# Side-chain replacements in a minibinder against a LuxR-type HTH protein

The target is a protein containing a LuxR-type helix-turn-helix domain. Its site spans a hydrophobic patch beside an exposed strand edge, and a helical surface mixing aromatic and charged side chains.

Target sequence: MSDTGPVTIAVRIDDPALAERLSELLTSVDWVRLAPEGEISELVLSTARAPTEEAGLTSREREVVALLAEGLSNKEIARKLGISVDTAKFHVGRVIDKLDATGRTDAVAHAARRGVIHL

Starting 90-residue minibinder: GVEELKELMRRMKEAESDEEFIRAAKAFRRLLLESRDPRFGEVVRKEGGPFMFAYYIAALFAKRFPDYEFEVENDEDGGPLISPRRRKPQ

Predicted complex (target, then binder):
């Protein structure tokens, strides 16, 4: 079975100049199709939502570190957030890396010191 | 090349420890940024899944827009989402 259709990507960027440049780059890729307004797409480029980004963590990464502090495994995190286990692994790894930690336990300690998670 | 890319993706999928995953994921991201192999996009799309593919697209953007950083997140439905942020001057 082949994925014969192009990858559909939606551009939802607030800055019109950046949106145009990103769209032009994507149009140059022959297996990509820009999704028109209102169409469901496989990937979204979006201006970041404005939640807290303390310690350089994204909104999702902050949710992940909170779940790590509760002692959840990657599988449990995935189930709680409605994402794949592979995606949860990426977030956990990114959190540990951004917090300059040696593992998830160390990352929780770093996050607590920085006030990223609630005790 | 493609063989290294596939091996890194396999290591990430099979990793059971944070340390092993982080090492493979860093190498994967670095390879995406450094490589000019035109086959990477198709390989990641077909074999890596949506989130790894989002990292490939983010790397493509990072190479073309050096003034920006691109973060990979999930939307509310769990699908991949890429967010640009203007990079601070060095």
């Amino acid at each position: 079975m082949s994925d014969t259709g192009p990858v559909t990507i939606a551009v939802r960027i607030d800055d019109p100049a950046l949106a145009e440049r990103l769209s032009e780059l994507l149009t140059s890729v022959d297996w990509v199709r820009l999704a028109p307004e209102g169409e469901i797409s496989e990937l979204v480029l979006s201006t970041a939502r404005a939640p807290t980004e303390e310690a350089g963590l994204t909104s999702r990464e902050r949710e992940v570190v909170a779940l790590l502090a509760e002692g959840l495994s990657n599988k449990e995190i995935a189930r709680k957030l409605g994402i794949s286990v592979d995606t949860a692994k990426f977030h956990v790894g990114r959190v540990i890396d951004k917090l300059d930690a040696t593992g998830r336990t160390d990352a929780v300690a770093h996050a607590a010191r920085r006030g990223v998670i609630h005790l | 090349g493609v063989e290294e890319l596939k091996e890194l993706m396999r290591r990430m999928k099979e990793a059971e420890s944070d340390e092993e995953f982080i090492r493979a994921a860093k190498a994967f991201r670095r390879l995406l940024l450094e490589s000019r192999d035109p086959r990477f996009g198709e390989v990641v799309r077909k074999e890596g899944g949506p989130f790894m593919f989002a990292y490939y697209i983010a790397a493509l953007f990072a190479k073309r827009f050096p003034d920006y950083e691109f973060e990979v997140e999930n939307d509310e439905d769990g699908g991949p989402l890429i967010s640009p942020r203007r990079r601070k001057p060095q």

Structures, like every verdict of stronger, weaker or unchanged binding, were computed rather than measured. Each candidate was built on the incumbent, the best design so far, and compared with it. Residues are the binder's unless marked as the target's.

## 1. P50L + E73D

P50 in helix 4 had no steady target contact, while E73 in strand 1 lay against target T58. Predicted binding was much stronger, and this became the incumbent. L50 reached target V7 and E42, and the shorter D73 kept target T58. Extra hydrophobic contact or a better-placed acid may have helped, but their effects were not separated.

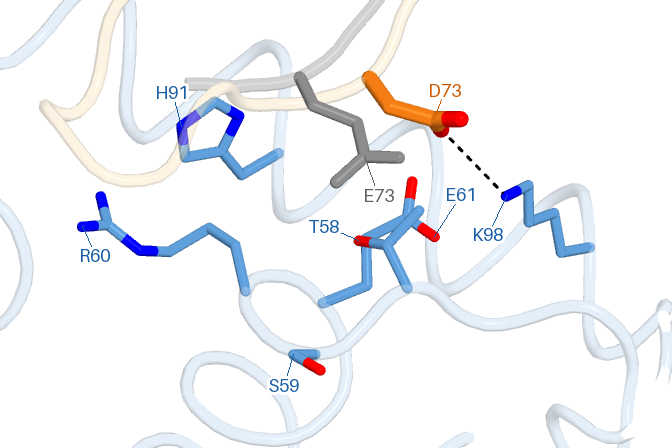
E73D near target T58, E61 and K98, with the old side chain gray, the new orange and target residues blue. Only one of the repeated predictions is pictured each time, with dashes for its possible hydrogen bonds; only those that persist from model to model count as bonds in the text.

## 2. E42W + E71Y

Binder E42 in helix 3 touched target W31, and E71 in strand 1 formed a salt bridge with target K98. The candidate came out far behind in the prediction. W42 moved to target T4, while Y71 rested on target T58 and K98. The aromatic contacts probably could not repay the lost charge pair.

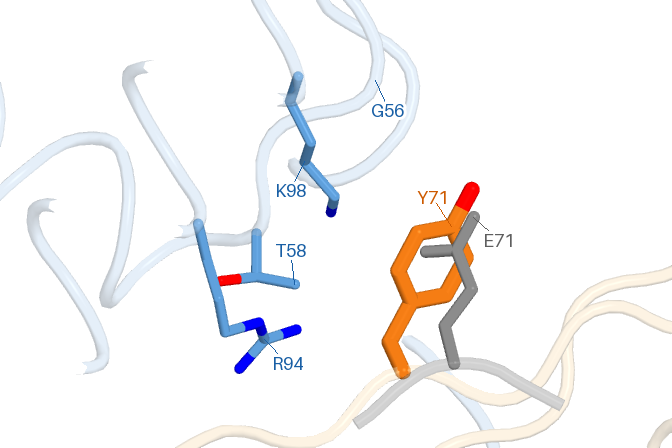
E71Y beside target T58, R94 and K98.

## 3. D73E + P80Y

D73 touched target T58, and P80 in strand 2 paired its backbone with target V44. This pair underperformed badly in silico. Y80 added hydrogen bonds to target E42 and T87, and E73 kept its contact, but M12 left target F90. Accommodating tyrosine may have shifted the binder, or the longer acid may have fitted less well.

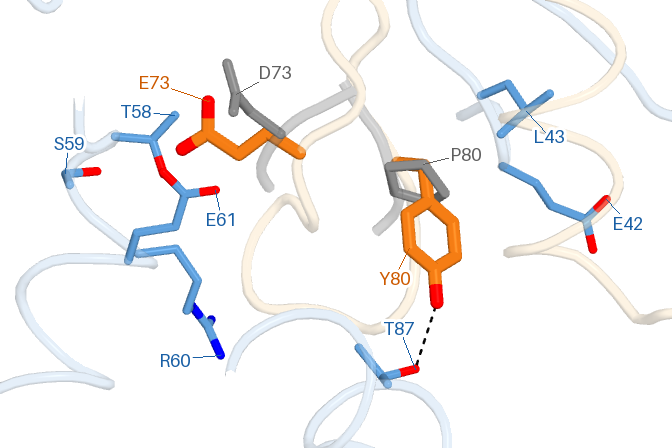
P80Y and D73E with target E42, L43, T58 and T87.

## 4. D18L + I57M

D18 in helix 2 touched target I96 and held target R104 through a salt bridge and a hydrogen bond. I57 in helix 4 met target L26. Predicted binding was far weaker, and the binder could not be placed reliably. Leucine cannot replace aspartate's polar bonds, a plausible cause, though methionine may have contributed.

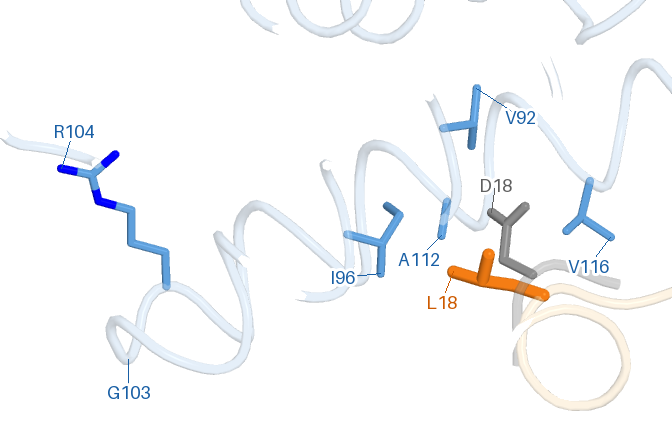
D18L with target I96, G103 and R104.

## 5. V72D + S83N

V72 in strand 1 had no lasting target partner. S83 in strand 2 hydrogen-bonded to the backbone of target S46 and touched target A48. The candidate fell far behind in the prediction, with no trustworthy bound arrangement. Aspartate and asparagine both favor strands poorly, so the sheet may have suffered.

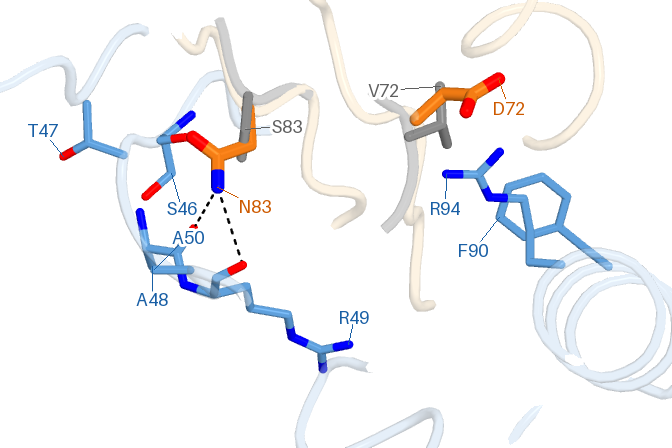
S83N and V72D with target S46, A48, F90 and R94.

## 6. F61L + P84E

F61 in helix 4 sat among target L22, L25, L26 and L45, while P84 in strand 2 touched target I13 and L18. Predicted binding was about the same, so the incumbent stayed. L61 retained only target L26 and L45, but E84 added hydrogen bonds to target S46, T47 and A48. Replacing proline frees a backbone NH, and better strand pairing perhaps offset reduced packing.

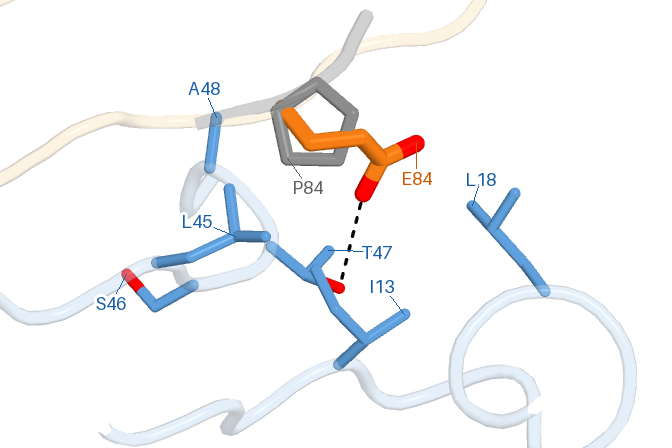
P84E near target I13, L18, S46, T47 and A48.

## 7. D18F + K46H

D18 bridged to target R104, and K46 in helix 3 leaned on target W31. In silico, the candidate underperformed by a wide margin. Neither new residue found a steady partner, and K13 and F21 lost target K89. As in candidate 4, removing the aspartate may have released this end of the interface.

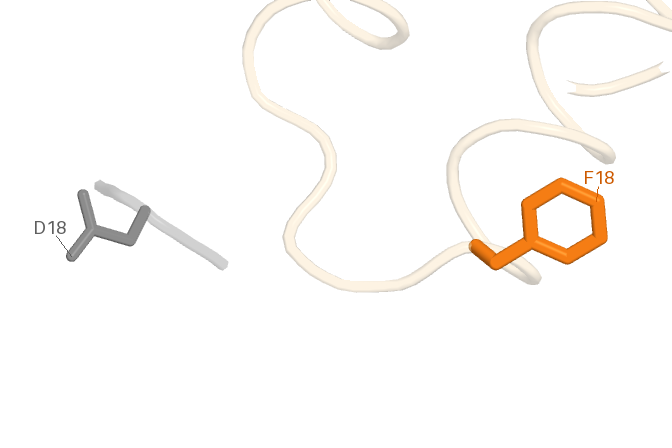
D18F, with the old binder laid onto the new pose and no target residue close enough to draw.

## 8. A15P + V72W

Loop residue A15 grazed target K89, and V72 made no consistent contact. Predicted binding was much weaker. W72 reached target F90, H91 and R94, yet P15 held nothing and K26 lost its salt bridge to target D97. A stiffened loop or the bulky indole could have displaced helix 2.

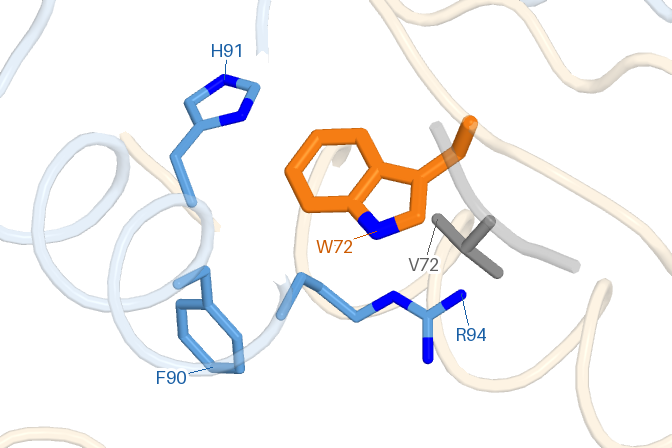
V72W against target F90, H91 and R94.

## 9. K13R + Y68D

K13 in helix 1 paired with target D86 and made a backbone hydrogen bond to target K89. Y68 in strand 1 covered target L18. The candidate came out behind in the prediction. R13 kept only the backbone bond, and D68 lost contact, probably because a short acid suits a leucine surface poorly.

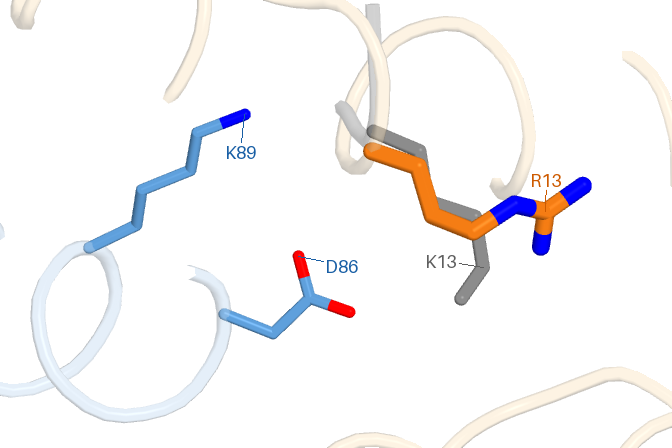
K13R beside target D86 and K89.

## 10. L60Q + I82A

L60 in helix 4 touched target V29. I82 in strand 2 lay on target L45 and paired its backbone with target V44 and S46. Predicted binding was far weaker, and no dependable complex emerged. Both replacements removed hydrophobic surface, which may have undermined the strand pairing or the binder's own core.

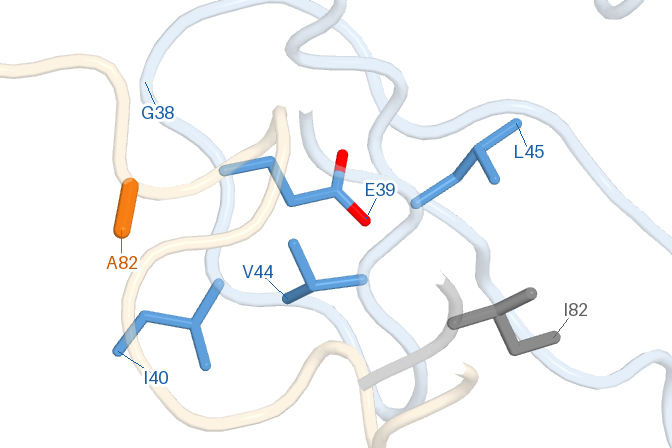
I82A laid onto the earlier design's pose, near target V44 and L45.

## 11. M52E + F53Y

In helix 4, M52 touched target F90, and F53 met target V7, W31 and V32. The prediction was roughly a tie, and neither replacement was kept. E52 still reached target F90, and Y53 retained target V7 and W31. Glutamate's methylenes and tyrosine's ring apparently preserved enough packing.

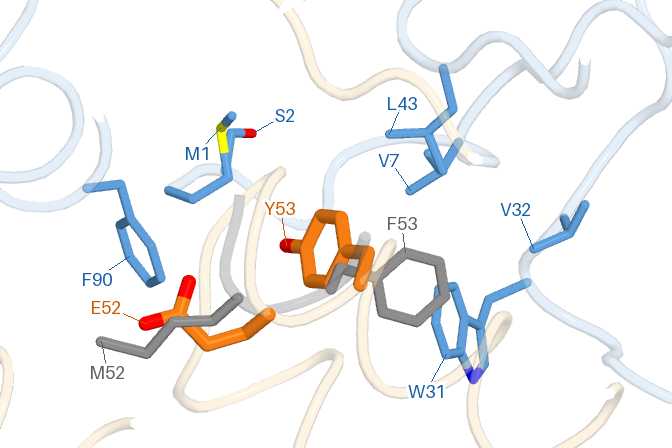
F53Y and M52E with target V7, W31, V32 and F90.

## 12. L50P + F61L

L50 touched target V7 and E42, while F61 occupied the target's leucine cluster. This candidate outperformed the incumbent in silico and replaced it. The restored P50 only brushed target T87, L61 kept the whole cluster, and D73 gained a salt bridge to target R94. The smaller leucine may have let the binder settle differently, although it brought no gain alongside P84E. L50 was evidently dispensable here.

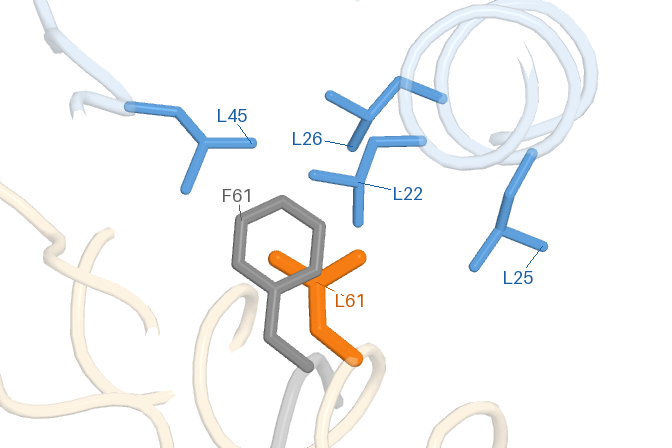
F61L among target L22, L25, L26 and L45.

## 13. A25K + D77E

A25 in helix 2 lacked a steady contact, and loop residue D77 made a backbone hydrogen bond to target R60. The pair came out ahead in the prediction and was carried forward. K25 reached target F90, while E77 merely skimmed target R60 and neighboring E76 gained target T58. Lysine's long aliphatic stem plausibly suited the ring, but loop adjustment could also explain the gain.

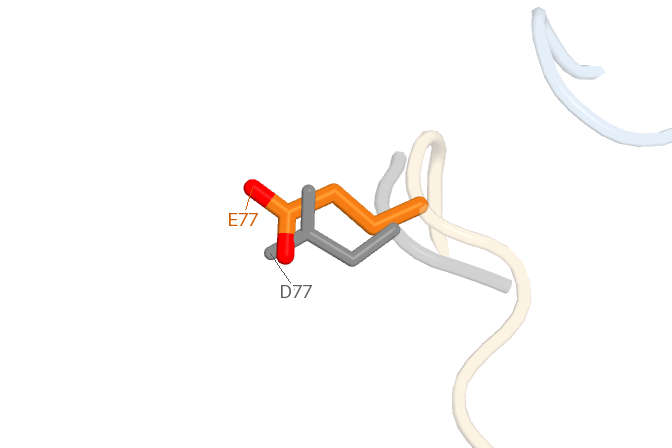
D77E, with no target residue close enough to draw.

## 14. F51L + F53Y

F51 in helix 4 nestled against target T87, F90 and H91, and F53 against target V7 and W31. The candidate underperformed heavily in silico. L51 kept only target F90, whereas Y53 kept its partners. Since F53Y was tolerated in candidate 11, losing the ring at 51 was the likelier cause.

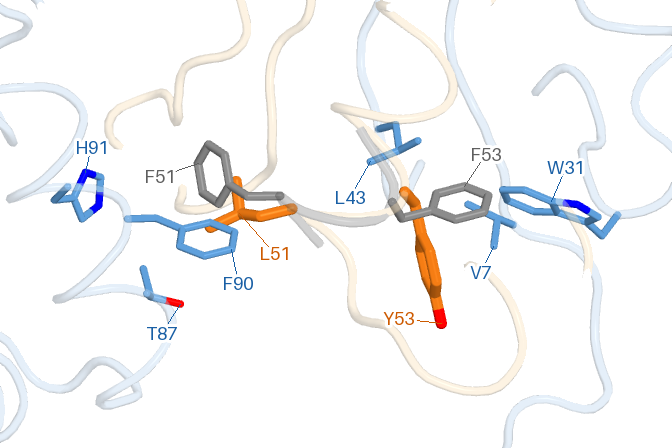
F53Y and F51L with target V7, W31, T87, F90 and H91.

## 15. L61W + G78E

L61 sat in the target's leucine cluster, and G78 in strand 2 made a backbone hydrogen bond to target H91. Predicted binding was much weaker. W61 kept the same partners, but E78 turned to target R12 and V44, and N74 lost hydrogen bonds to target T58 and E61. Replacing glycine may have reshaped this segment, though crowding by tryptophan remained possible.

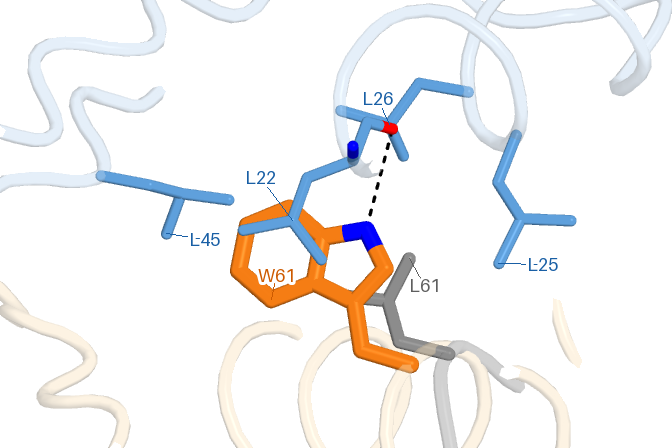
L61W among target L22, L25, L26 and L45.

## 16. A15E + E77Q

In the loops, A15 now made a backbone hydrogen bond to target K89, and E77 lightly touched target R60. The candidate finished behind in the prediction. Both contacts persisted, but E76 lost its packing on target T58 and its bond to the backbone of target S59. Removing a negative charge near arginine might have mattered; the edited residues' own contacts did not explain the result.

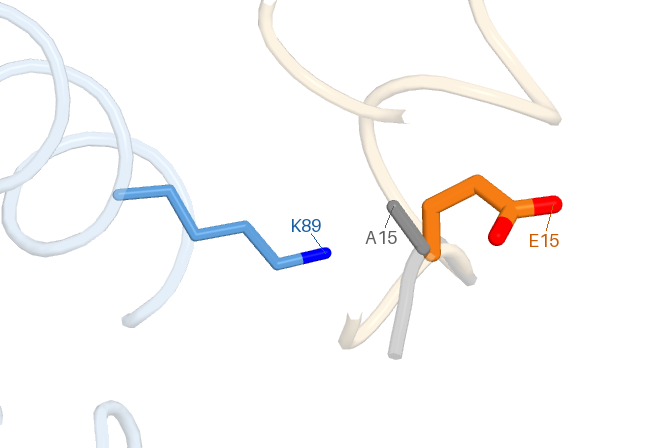
A15E beside target K89.

## What this target wants from a binder

Candidate 13 was the overall best, carrying A25K + F61L + E73D + D77E, with far stronger predicted binding than the start.

Final sequence: GVEELKELMRRMKEAESDEEFIRAKKAFRRLLLESRDPRFGEVVRKEGGPFMFAYYIAALLAKRFPDYEFEVDNDEEGGPLISPRRRKPQ

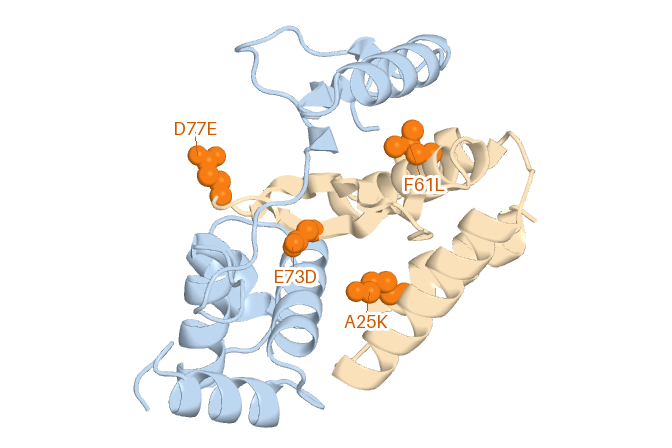
The final complex, with the target pale blue, the binder pale orange and side chains differing from the start as orange spheres.

The predictions favored a strand, P80 to S83, paired with target V44 and S46, with hydrophobic I82 covering target L43 and L45. Beside it, they favored leucine or phenylalanine at 61 in the target's leucine cluster, Y68 on target L18, and an aromatic ring at 53 against target V7 and W31.

On the helical surface, they favored F51 and the stem of K25 against target F90, aspartate at 18 for target R104, aspartate at 73 for target R94 and K98, and glycine at 78 beside target H91.

Because replacements came in pairs, the cautions are inferences: avoid hydrophobic residues at 18, smaller side chains at 51 or 82, and charge or bulk at 72. Large aromatics at 71, 72 and 80 gained local contacts, yet each belonged to a candidate with much weaker predicted binding.